# Fitting a nanobody to an Lcl C-terminal domain

Let's begin with the surface our nanobody covers: a stretch of helix, some strands and the nearby loops, where hydrophobic side chains lie among charged ones. It belongs to an Lcl C-terminal domain-containing protein from Campylobacterales.

Here is the target: MKRITATTLLCTTLLFAASSKIDDKTGLIWQDDQNMQQEFSYEKAKTYCENLKVDGYTDWRLPTLKELATILDLRVDRPALKPGFNIRLSERFWTATPNAAKPKEAWVISFSYGEIESYPVRREYNVRCVRNAKKRK

And here is the starting nanobody: QVQLQESGGGLVQAGGSLRLSCAGSGRLSDSLRMAWFRQAPGKEREFVSSILLSDGRTVYRDSVKGRFTIARDNAANAVYLQMNSLKPEDTAVYYCAAIDYKNLRTYWGQGTQVTVSS

Here is the predicted structure of the unmutated complex.
Amino acid sequence: MKRITATTLLCTTLLFAASSKIDDKTGLIWQDDQNMQQEFSYEKAKTYCENLKVDGYTDWRLPTLKELATILDLRVDRPALKPGFNIRLSERFWTATPNAAKPKEAWVISFSYGEIESYPVRREYNVRCVRNAKKRK
Amino acid sequence: QVQLQESGGGLVQAGGSLRLSCAGSGRLSDSLRMAWFRQAPGKEREFVSSILLSDGRTVYRDSVKGRFTIARDNAANAVYLQMNSLKPEDTAVYYCAAIDYKNLRTYWGQGTQVTVSS
Repeated sequence: MKRITATTLLCTTLLFAASSKIDDKTGLIWQDDQNMQQEFSYEKAKTYCENLKVDGYTDWRLPTLKELATILDLRVDRPALKPGFNIRLSERFWTATPNAAKPKEAWVISFSYGEIESYPVRREYNVRCVRNAKKRK
Repeated sequence: QVQLQESGGGLVQAGGSLRLSCAGSGRLSDSLRMAWFRQAPGKEREFVSSILLSDGRTVYRDSVKGRFTIARDNAANAVYLQMNSLKPEDTAVYYCAAIDYKNLRTYWGQGTQVTVSS
């Protein structure tokens, strides 16, 4: 009498299961889990990504400025983020790219409107970790 | 590198109008988002409006919708911000910005003061 209930639960679980987002055009895999609302200073942001365990992967890192810019969508705002992400934050996000002209600053993308600015490394901002797709055969 | 020069700021009574202009030292590329930000004393700089030069799409902060208009002036190699129905809370230094998605840089003007008296 309860055979139908298990099938319904599987469908519900499938909708909730995605914790990372694959971008086939760049070969990058992006963090996309509900624990992304933490903010970190620059060095802690790097360590956070290096220690992250999501979807069974452990090779996460802080994205470069160039990499993070690939997920901007300039046709929308709040957030200026490509479709297909579950976690849609309009906040400022660290990149791993230091500002060569200002040694104590690193580049940040704001997903409110797509602003790109550098900020002092002691400030705390959001993080979306990234990893390379592994192992092409 | 683009250098930006704002003009048009000043003192105005509440309900009045001002037009800010932002001129580029070189041709404003279609790869730019041109934006206005503002900063009042003791507050964080906040977004006001932007225009994406590739297709003319505009964005406005909610508190300025219907009162402010951003537009490109190709003849003047500039963007402008028409500010109508000004309120004392619009008092701030207004900064022009060029967000360059090709070179992944934001270039800032020096700012122009807008003061709205009650």

Residues are numbered sequentially along each chain, without an antibody scheme. Every structure, and every gain, loss or lack of change, is a computed estimate rather than a measurement. We compare each mutant with the incumbent, the best design so far, and all mutations are in the binder.

## 1. R33L+R57S

R33, in CDR1, hydrogen-bonds to the backbone of target L74 and Y113. R57, in CDR2, bonds to the backbone of target R75, bringing two positive charges close. We substitute leucine and serine.

The mutant ranks lower, so we keep the starting design. Both new residues only graze those partners, and contacts with target W107, I116 and E117 disappear. Losing hydrogen bonds without replacement probably outweighs any relief from repulsion.

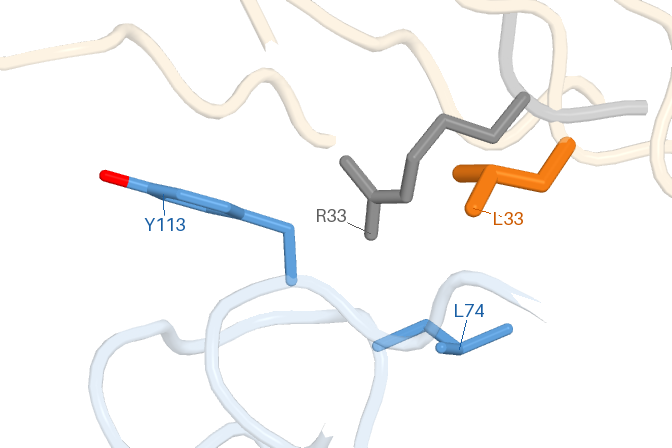
R33L beside target L74 and Y113, with the old side chain gray, the new one orange and target residues blue. Here and below, any dashes link polar atoms that lie close in one sampled model; a bond that most other predictions lack is treated as absent in the text.

## 2. L52I+Y101L

L52, in CDR2, rests against target L74. Y101, in CDR3, lies across target L72, L74, G114 and I116, and hydrogen-bonds to the G114 backbone.

Predicted affinity rises sharply, making this our incumbent. I52 meets target R75, L101 keeps target L72 and L74, and binder R33 settles against target L74 and Y113. A compact leucine may seat the binder better despite the lost hydrogen bond, though we cannot separate the two mutations.

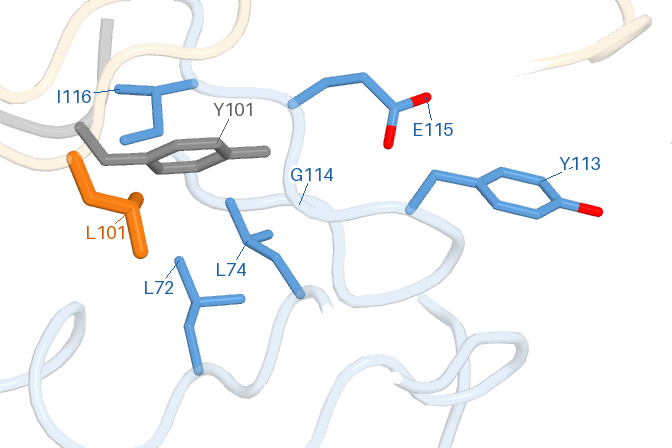
Y101L among target L72, L74, G114 and I116.

## 3. I99M+L104S

Both positions are in CDR3. I99 touches target L74 and G114, while L104 covers target I116 and the helix residues L65 and K66.

The calculation strongly disfavors this pair. M99 trades target L74 for E115, and S104 retains only target L65. A small polar serine probably leaves greasy surface uncovered, though methionine may share the blame.

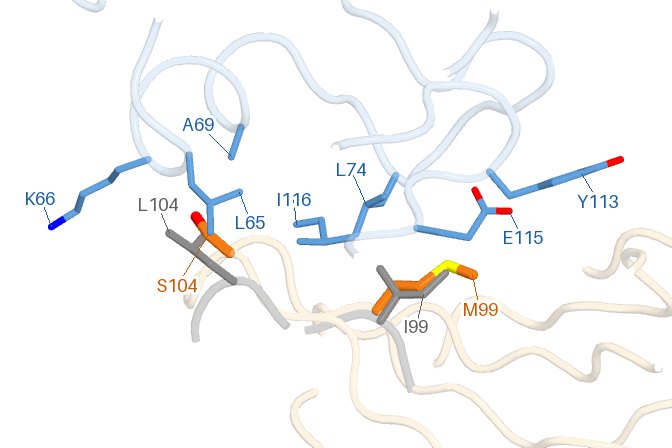
I99M+L104S with target L65, K66, L74, E115 and I116.

## 4. R57S+L101Y

Now we shorten R57, which sits near the like charge of target R75, and restore tyrosine where L101 touches target L72 and L74.

This is expected to be a much weaker binder. S57 finds no lasting partner. Y101 touches the same leucines without regaining its hydrogen bond, and binder I99 slips off target L74. Together with mutant 2, this suggests that leucine fits position 101 better.

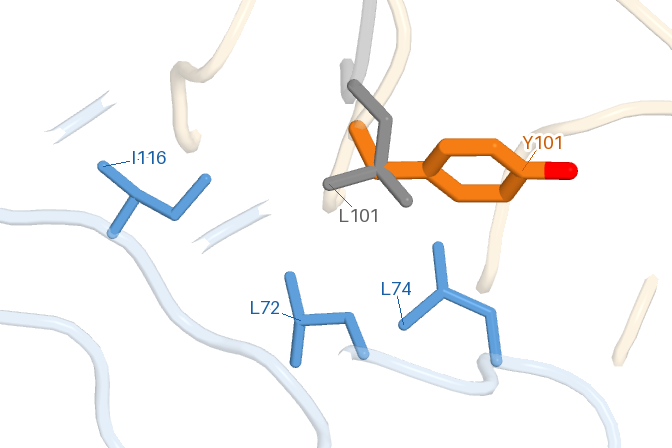
L101Y next to target L72, L74 and I116.

## 5. D55A+R105Q

Here we remove two charges. D55, in CDR2, forms a salt bridge with target R75, and R105, in CDR3, lies against target W107.

Predicted binding is reduced. A55 makes no stable contact, Q105 merely brushes target I116, and binder T106 loses its backbone-to-backbone hydrogen bond with that residue. Arginine often pairs well with a tryptophan ring, so either mutation could be costly.

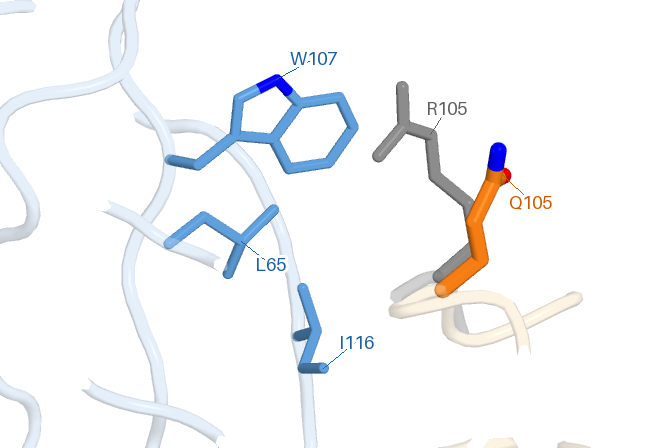
R105Q near target L65, W107 and I116.

## 6. R33E+R105L

We reverse the charge of R33, which bonds to the backbone of target L74 and Y113, and put leucine where R105 meets target W107.

The mutant ranks far lower. L105 still reaches the tryptophan, but E33 keeps only a contact with target L74, and binder T106 again loses its backbone pairing. Glutamate cannot donate hydrogen bonds as arginine does, and nearby target D77 may repel it.

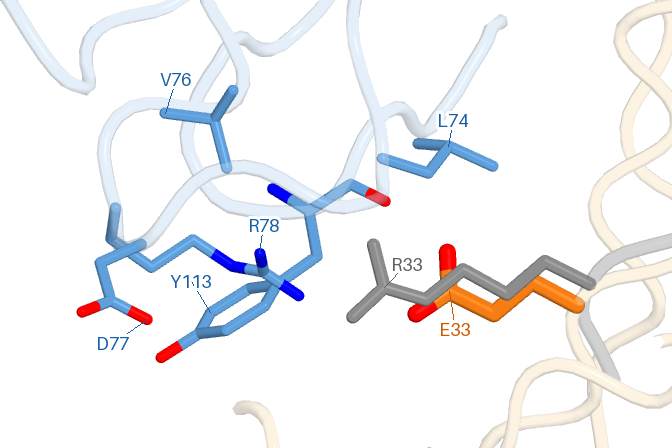
R33E facing target L74, D77 and Y113.

## 7. I99S+L101W+R105L+T106F

These all lie in CDR3. I99 touches target L74 and G114, L101 touches target L72 and L74, R105 meets target W107, and T106 hydrogen-bonds to the backbone of target I116.

Predicted affinity falls steeply. The model cannot place this binder reliably, so we have no new contacts to interpret. Crowding by the aromatic rings is possible, but only a guess.

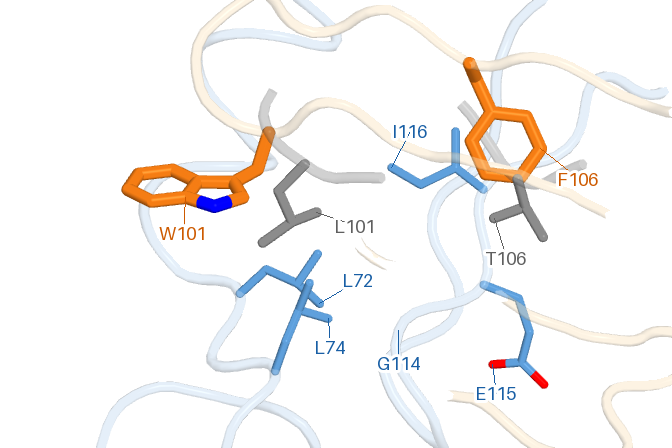
L101W+T106F with target L72, L74, G114, E115 and I116.

## 8. G56D+D100S

We add an aspartate to CDR2 and remove one from CDR3. Neither G56 nor D100 is in regular contact with the target.

Predicted binding is improved, and both mutations go forward in the new incumbent. D56 has no consistent partner, and S100 only skims target I116. The contacts don't explain the gain; loop shape or longer-range electrostatics might.

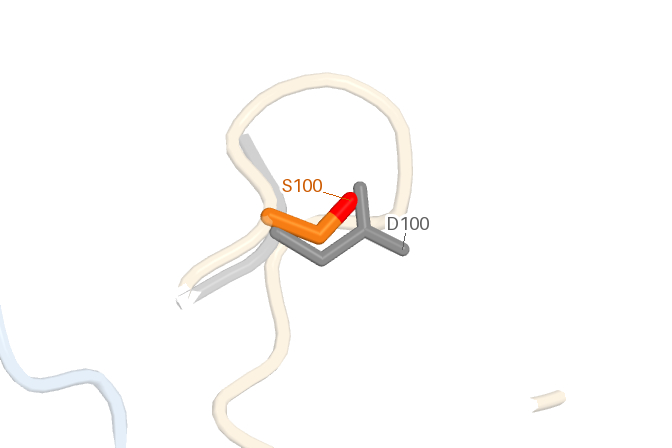
D100S, with no target residue close enough to draw.

## 9. R33N+R105G

In this incumbent, R33 adds a salt bridge with target D77 to its bonds with target L74 and Y113. R105 still leans on target W107. We try asparagine and glycine.

The pair is heavily disfavored by the calculation. N33 keeps only a contact with target L74, and G105 hardly reaches target W107 or I116. Probably too little replaces what the two arginines supply, and glycine may also loosen CDR3.

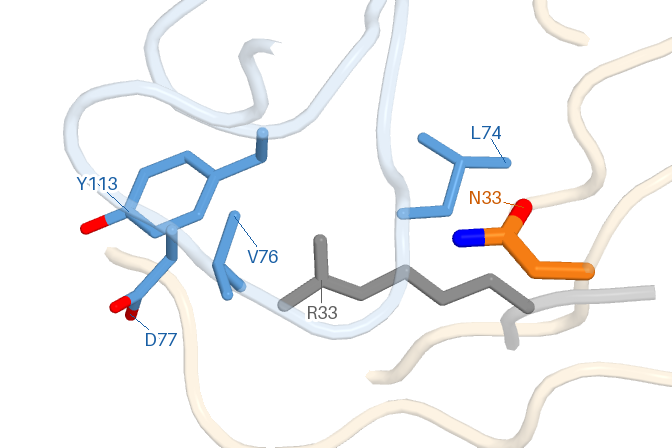
R33N alongside target L74, V76, D77 and Y113.

## 10. S54V+T106A

Each mutation removes a hydroxyl. S54, in CDR2, lightly touches target R75, while T106 hydrogen-bonds to the target strand at I116.

We get a large drop in predicted affinity. No dependable binding pose emerges, so the cause stays open. Threonine favors an extended backbone and may help CDR3 align with that strand, but we cannot exclude an effect of valine.

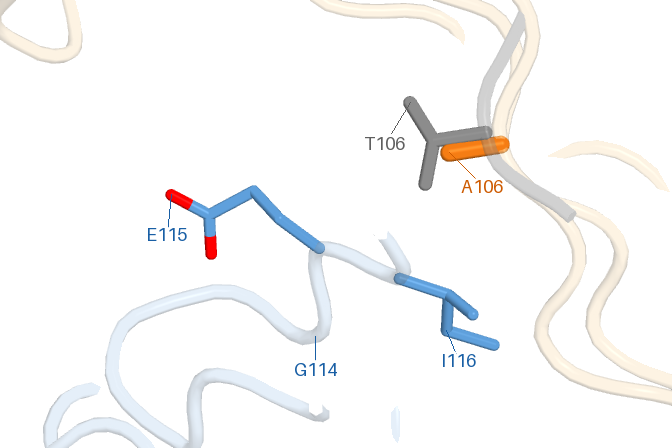
T106A, laid onto the incumbent's pose, beside target G114, E115 and I116.

## 11. R33A+R57S+V59T+N103E

R33 engages target L74, D77 and Y113, and R57 sits near positively charged target R75. V59, in CDR2, just grazes target D77, while N103, in CDR3, has no regular partner.

This mutant ranks higher and becomes the incumbent. A33 makes little contact and E103 none that lasts, but S57 hydrogen-bonds to target R75. T59 bonds to that residue's backbone and lies along target R75, V76 and D77. Binder A35 now meets target Y113, and framework residues E44 and F47 gain target R92 and D77, respectively, although binder T106 loses its backbone-to-backbone bond.

Notice that replacing R33, and R57S itself, also occur in lower-ranked mutants. Here the new CDR2 hydrogen bonds plausibly compensate, and alanine may allow a closer approach. The credit belongs to the combination.

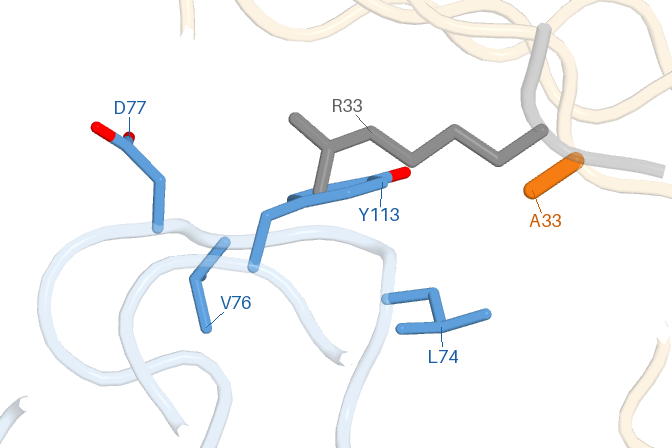
R33A near target L74, V76, D77 and Y113.

## 12. S100Y+L104K

Back in CDR3, S100 skims target I116, and L104 rests on target L65 and K66. We introduce a ring and a positive charge.

Predicted binding is greatly reduced. The binder's placement is too uncertain to give contacts. Lysine may be repelled by target K66, or tyrosine may be too bulky for the loop.

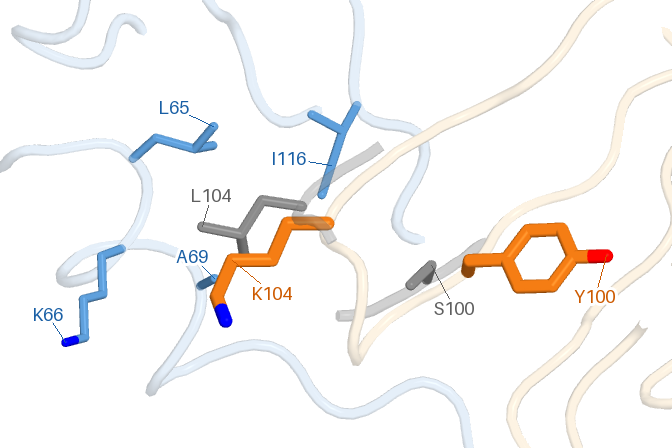
S100Y+L104K with target L65, K66, A69 and I116.

## 13. A35I+I52L+I99L+L104I

These swaps change shape while staying hydrophobic. A35, in CDR1, and I99 both touch target Y113. I52 meets target L74 and R75, and L104 meets target L65 and K66.

The result is expected to be a far weaker binder. L52 and I104 keep their partners, with I104 adding target A69. However, I35 only grazes target Y113, L99 shifts to target L74, G114 and I116, and binder S50 loses its hydrogen bond to that tyrosine. The fit around target Y113 seems sensitive to shape.

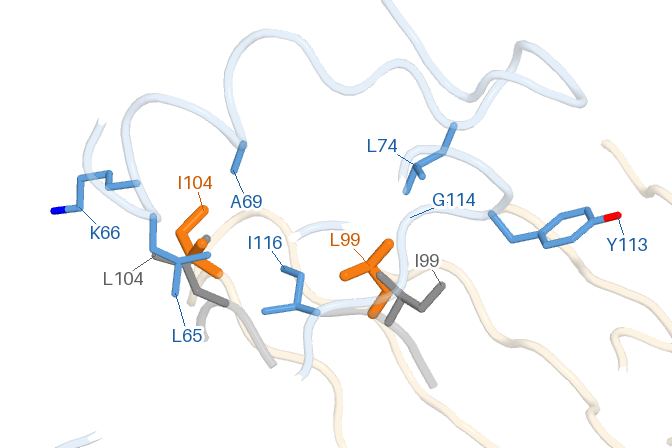
I99L+L104I among target L65, K66, A69, L74 and Y113.

## 14. T59R+T106M

We lengthen two threonines. T59 follows target R75, V76 and D77, bonding to the R75 backbone, and T106 bonds to the backbone of target I116.

Predicted affinity falls a long way. R59 retains its neighbors and M106 lies against target E115 and I116, but neither keeps its hydrogen bond. Binder A35 and F37 also leave target Y113. Added bulk appears a poor substitute for short side chains that bond at close range.

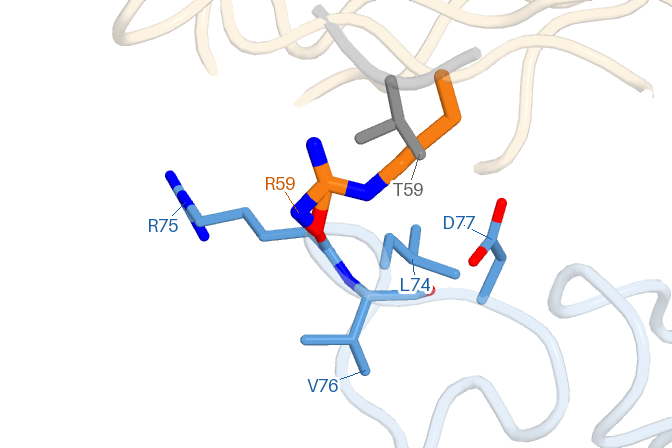
T59R along target L74, R75, V76 and D77.

## 15. S50I+S57K+S100K+R105H

In CDR2, S50 hydrogen-bonds to target Y113 and S57 to target R75. In CDR3, S100 brushes target I116, and R105 lies against target W107.

This mutant ranks much lower, and the incumbent stays. H105 keeps the tryptophan, K57 bonds to the backbone of target R75, and K100 finds no lasting partner. I50 cannot supply serine's hydrogen bond, and binder A35 and F37 lose target Y113. Crowding at that tyrosine is plausible, as is a cost from the added positive charge.

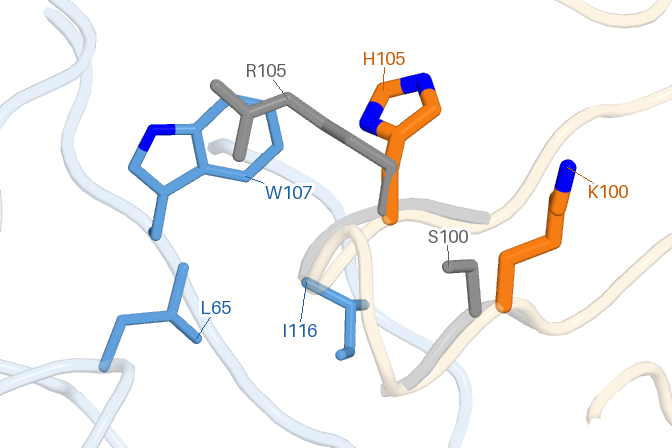
S100K+R105H near target L65, W107 and I116.

## What this target wants

Our best design is mutant 11, carrying R33A+L52I+G56D+R57S+V59T+D100S+Y101L+N103E. It ranks far higher than the start, and its interface is predicted with confidence.

Here is its sequence: QVQLQESGGGLVQAGGSLRLSCAGSGRLSDSLAMAWFRQAPGKEREFVSSIILSDDSTTYRDSVKGRFTIARDNAANAVYLQMNSLKPEDTAVYYCAAISLKELRTYWGQGTQVTVSS

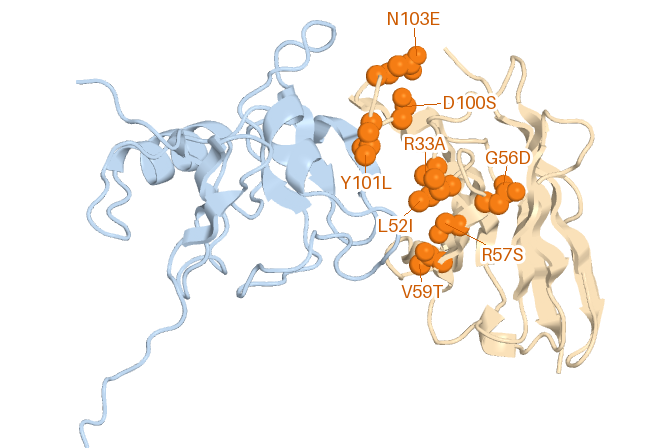
The final complex, with the target pale blue, the binder pale orange and side chains that differ from the start as orange spheres.

Because the mutations always come in groups, preferences at single positions remain inferences. The predictions favor a close fit around target Y113, built from a small A35, a hydrogen-bonding S50, a branched I99 and the framework aromatics F37 and F47. Along target R75 to D77, they favor short polar side chains at binder 57 and 59, with an acid at 55. An arginine at binder 33 appears dispensable when other contacts compensate.

In CDR3, they favor leucine at 101 against target L74, leucine at 104 against the helix, arginine at 105 on target W107, and threonine at 106 beside target I116. Framework E44 and R45 add salt bridges to target R92 and E117, respectively, and binder W108 also bonds to E117.

The calculations argue against extra bulk around target Y113, aromatic rings at binder 101, polar residues at binder 104, and giving up hydrogen bonds with no better fit in return.